How does a protein grip a surface where exposed aromatic rings lie among long, positively charged side chains? The rings offer nonpolar packing, while the charges need partners or water. That is the problem posed by this site on molybdopterin converting factor subunit 1, from an Alphaproteobacteria bacterium.

Here is the target: MKVKYFAWLRQKVGTSEEDVSPPSDVATVQDLVTWLSAQSARHADAFSEAKVFGAAIDKKVATFATPIAGASEVAFFPPFTGG

And here is the starting nanobody: EVQLAESGGGLVEPGGSLRLSCAASGRVSRPALMGWGRQAPGKQRELVATIDDEEEYVYVDSVKGRFTISRDNAKNTVYLQMNSLKPEDTAVYYCNADQLDSRGRPVDSWGQGTQVTVSS

Every structure and outcome here is a computer prediction, and none comes from an experiment. Numbering runs sequentially along each chain, without an antibody scheme. Mutations are always in the binder, and the residues they touch are the target's. Each variant is built on, and compared with, the best design so far, which we call the parent.

We begin with valine 28 to isoleucine and glutamate 54 to arginine. Val28 has no steady contact, while Glu54 forms a salt bridge with Arg10. The pair is predicted to improve binding, and becomes the parent. Ile28 stays clear of the target, and Arg54 packs against Arg10 and Ser16 despite the like charge. The binder's Pro31 now reaches Ala7 and Gln11 and makes a backbone hydrogen bond with Trp8, which may outweigh the lost bridge.

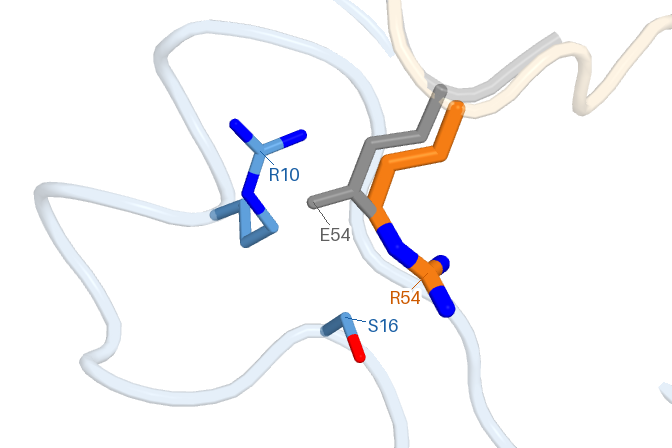
Glutamate 54 to arginine beside Arg10 and Ser16, with the old side chain gray, the new one orange and target residues blue. Throughout, dashed lines are the polar contacts of just the one model drawn; the text counts only contacts that most of the models share.

Next come aspartate 52 to leucine and leucine 100 to tyrosine. Asp52, in CDR2, rests on Phe6 and Ala7, hydrogen-bonds to the Ala7 backbone and pairs with Arg10. Leu100, in CDR3, lies against Trp8. The expected effect on affinity is severely detrimental. No reliable complex emerges, possibly because leucine can make neither polar interaction.

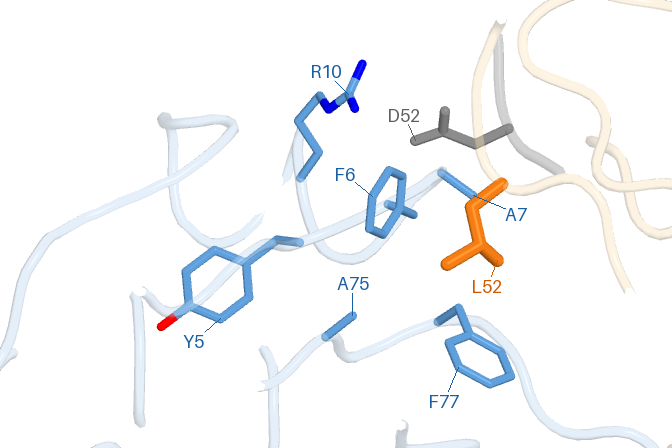
Aspartate 52 to leucine, with Phe6, Ala7 and Arg10.

Now take aspartate 52 to glutamate, at that same Arg10 bridge, with glycine 104 to arginine, where glycine grazes Lys12. This variant is predicted to bind far less avidly than the parent. Glu52 keeps the hydrogen bond and bridge, but its Ala7 packing goes, as do the contacts of the binder's Pro31. Arg104 finds no steady partner. Perhaps the longer acid displaces the neighboring loop.

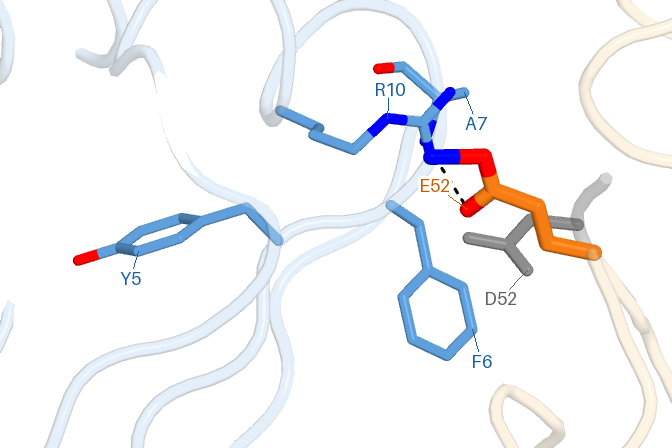
Aspartate 52 to glutamate, with Phe6, Ala7 and Arg10.

Aspartate 52 to methionine and arginine 54 to histidine change two residues that meet Arg10. Against the parent, the variant loses heavily on predicted affinity. Its placement is too uncertain to read, though losing the carboxylate is a plausible cause.

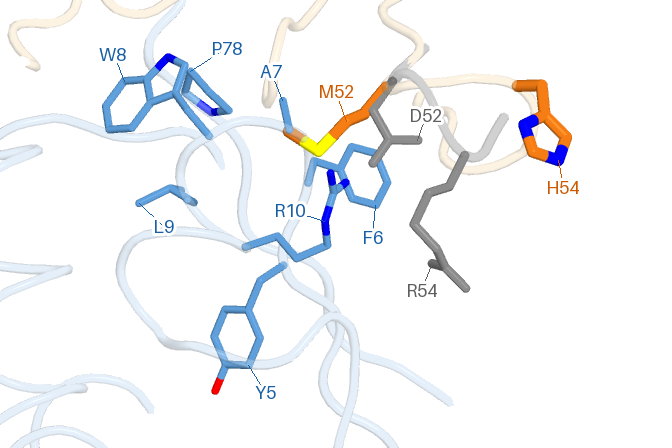
Aspartate 52 to methionine and arginine 54 to histidine, laid onto the parent's pose near Phe6, Ala7 and Arg10.

Consider tyrosine 59 to isoleucine and proline 106 to leucine. Tyr59 bonds backbone to backbone with Lys59 and Val61, and Pro106 touches Trp8. In the model, this change reduces affinity. Both new residues preserve those interactions, but the binder's Pro31 lets go, so the cost may be indirect.

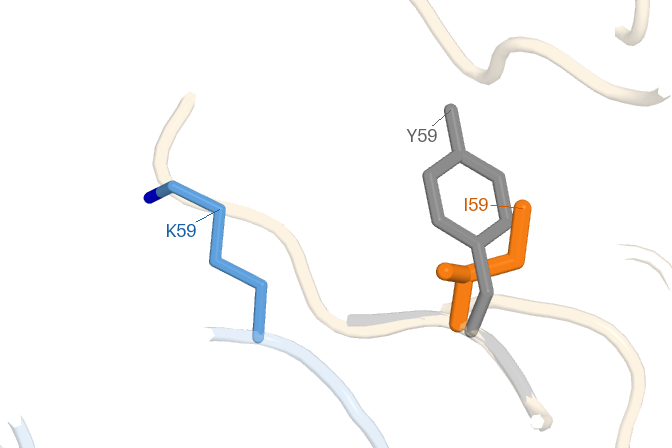
Tyrosine 59 to isoleucine, beside the target's Lys59.

Aspartate 52 to glutamate returns at the Arg10 bridge, now with proline 106 to tyrosine at Trp8. The prediction flags a large affinity loss. Tyr106 keeps Trp8 and adds a hydrogen bond to Gln11, but Glu52 retains only its polar contacts, and the binder's Pro31 detaches again. Charge alone seems insufficient at position 52.

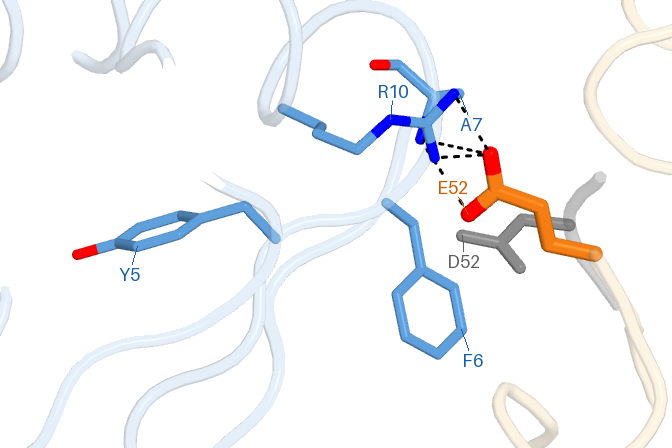
Aspartate 52 to glutamate, with Phe6, Ala7 and Arg10.

Aspartate 52 to isoleucine and leucine 100 to tyrosine alter contacts with Arg10 and Trp8, respectively. Together they badly impair modelled binding. There is no dependable pose to inspect, and either mutation could be responsible.

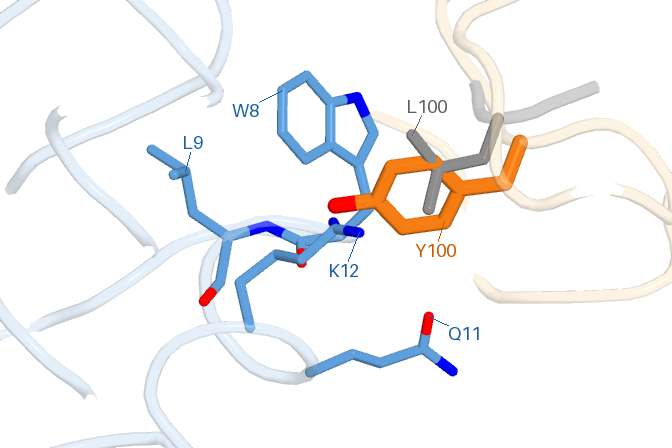
Leucine 100 to tyrosine, laid onto the parent's pose near Trp8, Gln11 and Lys12.

We turn to tyrosine 57 to methionine and aspartate 108 to asparagine. Tyr57 leans on Lys59, and Asp108 hydrogen-bonds to Thr81. The expected effect on affinity is detrimental. Both replacements only brush the target, and new Thr81 contacts from the binder's Trp110 apparently fail to compensate.

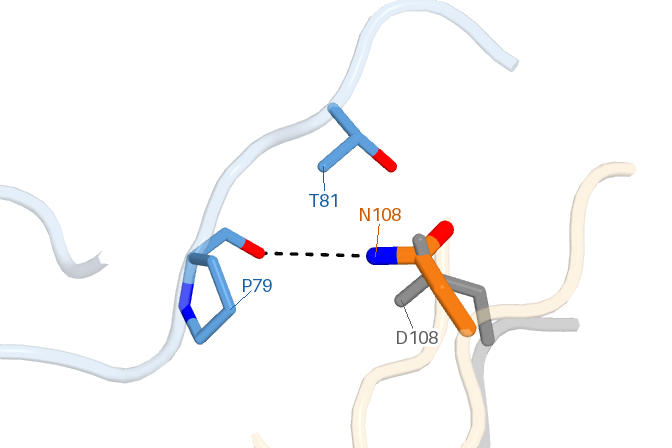
Aspartate 108 to asparagine, near Pro79 and Thr81.

Proline 31 to aspartate changes the CDR1 contact with Ala7, Trp8 and Gln11, while aspartate 108 to arginine changes the partner of Thr81. This variant is predicted to bind less avidly than the parent. Arg108 reaches Phe80 and the Pro79 backbone, but Asp31 only hydrogen-bonds to Gln11, and the binder's Asp52 loses its bond to Ala7. New polar contacts may be poor payment for that loosened fit.

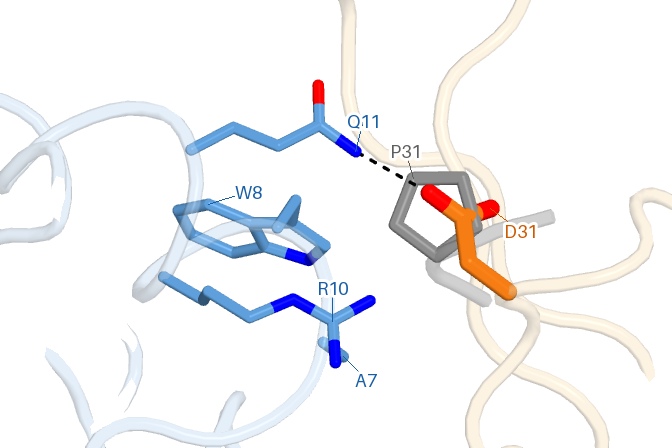
Proline 31 to aspartate, with Ala7, Trp8, Arg10 and Gln11.

Next are alanine 32 to serine and aspartate 98 to asparagine. Ala32 skims Ala7, while Asp98 hydrogen-bonds to Trp8 and packs on Pro78. The variant wins on predicted affinity and becomes the parent. Ser32 still skims Ala7, and Asn98 keeps the Trp8 bond, so the contacts don't explain the gain. A neutral amide may be cheaper to bury than a carboxylate.

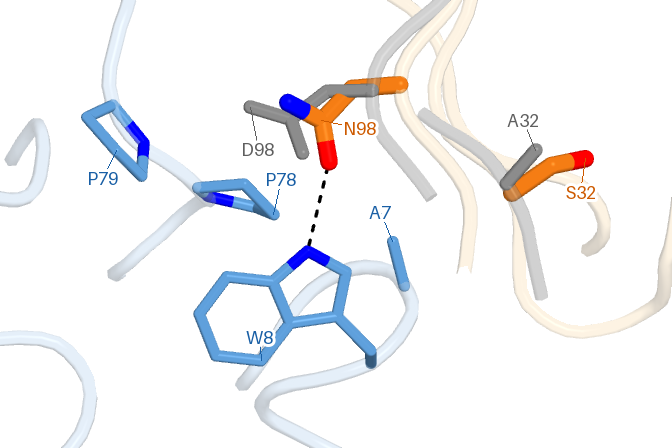
Aspartate 98 to asparagine and alanine 32 to serine, with Ala7, Trp8, Pro78 and Pro79.

At those same Ala7 and Trp8 contacts, we have serine 32 to glycine and asparagine 98 to aspartate. The change is computed to reduce affinity. Both contacts survive, but the binder's Pro31 loses its packing. Glycine's flexibility or the restored charge could be the cause.

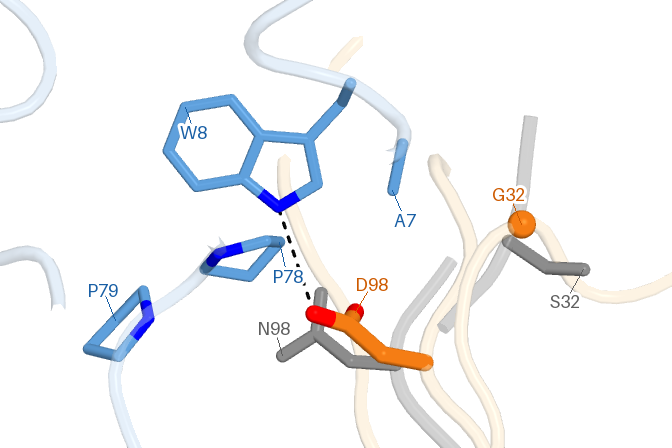
Asparagine 98 to aspartate and serine 32 to glycine, with Ala7, Trp8, Pro78 and Pro79.

Aspartate 52 to leucine and aspartate 108 to leucine replace the acids facing Arg10 and Thr81. The model flags a steep affinity loss. Leu52 packs against Phe6 and Phe77, and Leu108 against Thr81, but nonpolar contact seems unable to replace the hydrogen bonds and salt bridge.

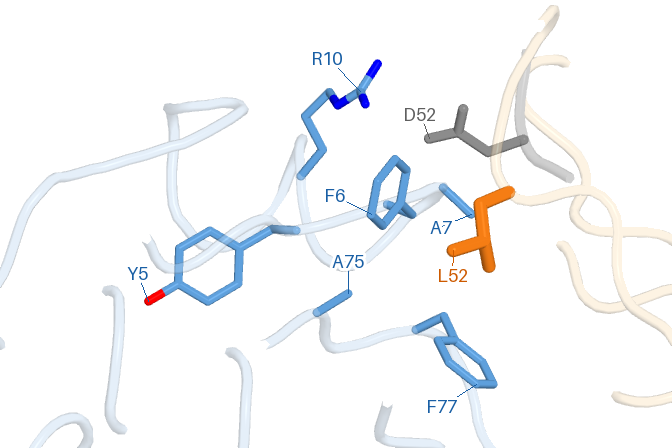
Aspartate 52 to leucine, with Phe6, Ala7, Arg10 and Phe77.

Now take leucine 100 to isoleucine, against Trp8, and glycine 104 to phenylalanine, at the fringe by Lys12. Predicted binding hardly moves, and the parent stays. Ile100 covers Trp8 as leucine does, while Phe104 makes no lasting contact, which fits a neutral result.

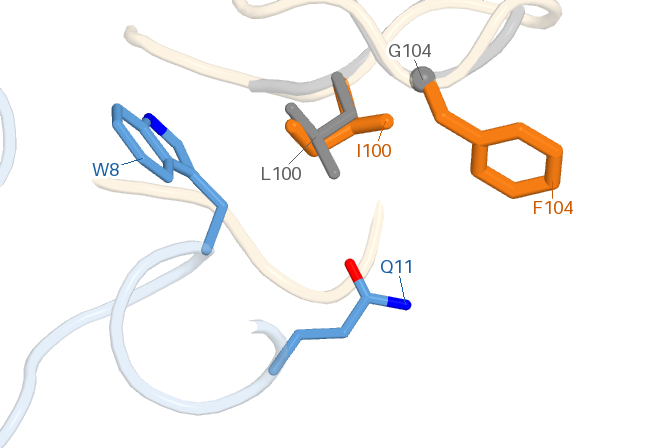
Leucine 100 to isoleucine and glycine 104 to phenylalanine, with Trp8 and Gln11.

Then come proline 31 to isoleucine and glutamate 56 to phenylalanine. Pro31 touches Ala7, Trp8 and Gln11, while Glu56 packs on Lys4 and Phe6 and bridges Lys4 and Lys59. The expected effect on affinity is strongly detrimental. Ile31 holds Trp8 and Gln11, and Phe56 still packs, but a ring cannot form salt bridges, probably the greater cost.

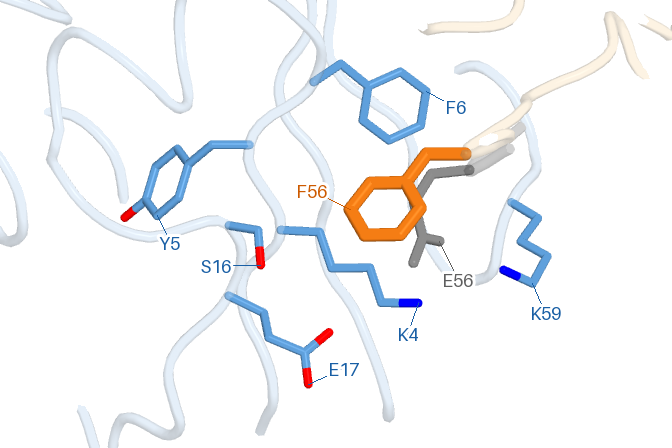
Glutamate 56 to phenylalanine, with Lys4, Phe6, Ser16 and Lys59.

Aspartate 52 to serine and aspartate 108 to asparagine revisit the partners of Arg10 and Thr81. This variant is expected to bind much less avidly. Asn108 bonds to the Thr81 backbone, but Ser52 merely grazes Phe6 and Ala7, and the binder's Glu56 loses Lys4. Serine appears too short, and lacks the charge, to hold this loop in place.

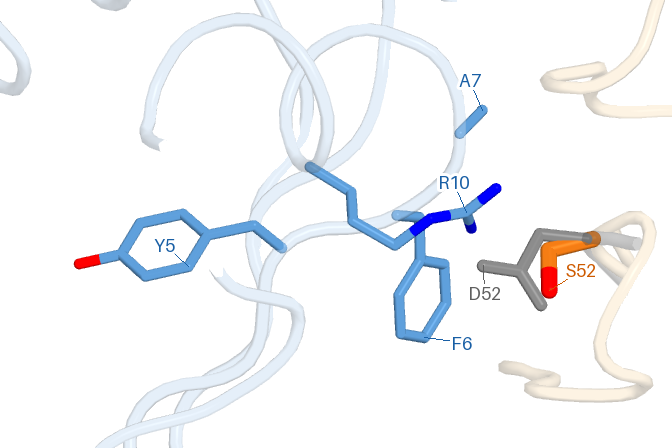
Aspartate 52 to serine, with Phe6, Ala7 and Arg10.

Consider proline 31 to methionine, at Ala7, Trp8 and Gln11, with valine 58 to alanine, where valine packs against Phe6, Ala56, Lys59 and Phe77. The variant wins on predicted affinity and becomes the parent. Met31 lies along Trp8, Arg10 and Gln11, and makes a backbone bond with Trp8. Ala58 touches only lightly, while the binder's Leu33 gains Ala7 and its Leu47 gains Val61. Longer reach at one position and less bulk at the other may let the surfaces settle together.

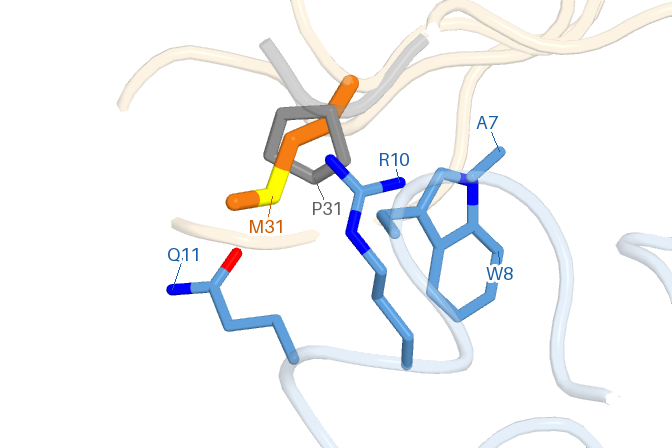
Proline 31 to methionine, with Ala7, Trp8, Arg10 and Gln11.

Tyrosine 59 to tryptophan and leucine 100 to phenylalanine enlarge a backbone partner of Lys59 and Val61 and a residue resting on Trp8. The change sharply reduces computed affinity. Trp59 adds packing on Lys59, and Phe100 reaches Lys12, but the binder's Glu56 loses its Lys59 bridge and its Lys64 disengages. The added bulk may disturb established contacts.

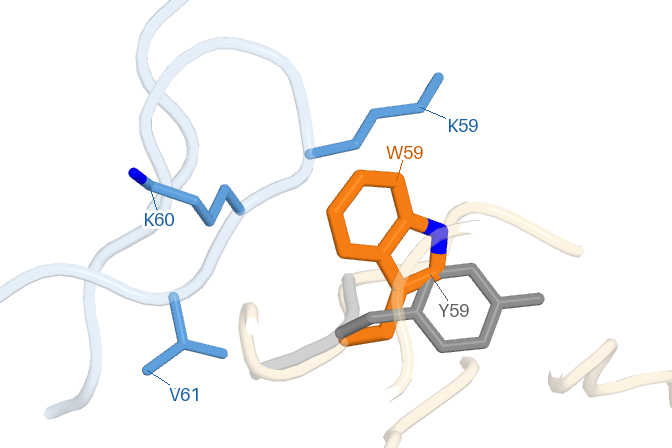
Tyrosine 59 to tryptophan, with the target's Lys59, Lys60 and Val61.

The best design overall carries Ile28, Met31, Ser32, Arg54, Ala58 and Asn98. It has a confidently modelled interface and is predicted to bind far better than the starting nanobody.

Here is its sequence: EVQLAESGGGLVEPGGSLRLSCAASGRISRMSLMGWGRQAPGKQRELVATIDDREEYAYVDSVKGRFTISRDNAKNTVYLQMNSLKPEDTAVYYCNANQLDSRGRPVDSWGQGTQVTVSS

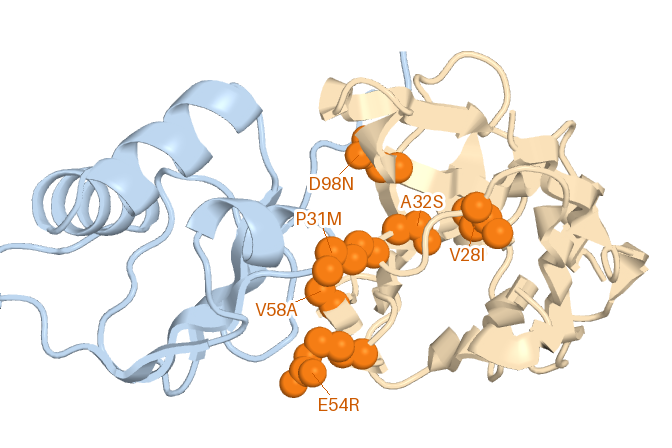
The final complex, with the target pale blue, the binder pale orange and side chains that differ from the start as orange spheres.

So what does this target want? Mutations always came in pairs, so individual credit remains an inference. Above all, the predictions favor a short acid at binder position 52, reaching both the Ala7 backbone and Arg10. Every variant replacing that aspartate fares far worse, even with glutamate. They also favor glutamate at 56 for the target's Lys4 and Lys59, and aspartate at 108 for its Thr81.

Around the target's Trp8, the predictions favor methionine at 31, a neutral hydrogen-bonding amide at 98, and leucine or isoleucine at 100. The binder's Leu33, Leu47 and Trp110 cover the nonpolar stretch from Phe77 to Phe80, its Tyr59 supplies backbone pairing, and a small residue is tolerated at 58. The modelled results argue against trading the key acids for hydrophobic side chains, adding aromatic bulk at 100, or gaining a local contact that pulls position 31 off the target.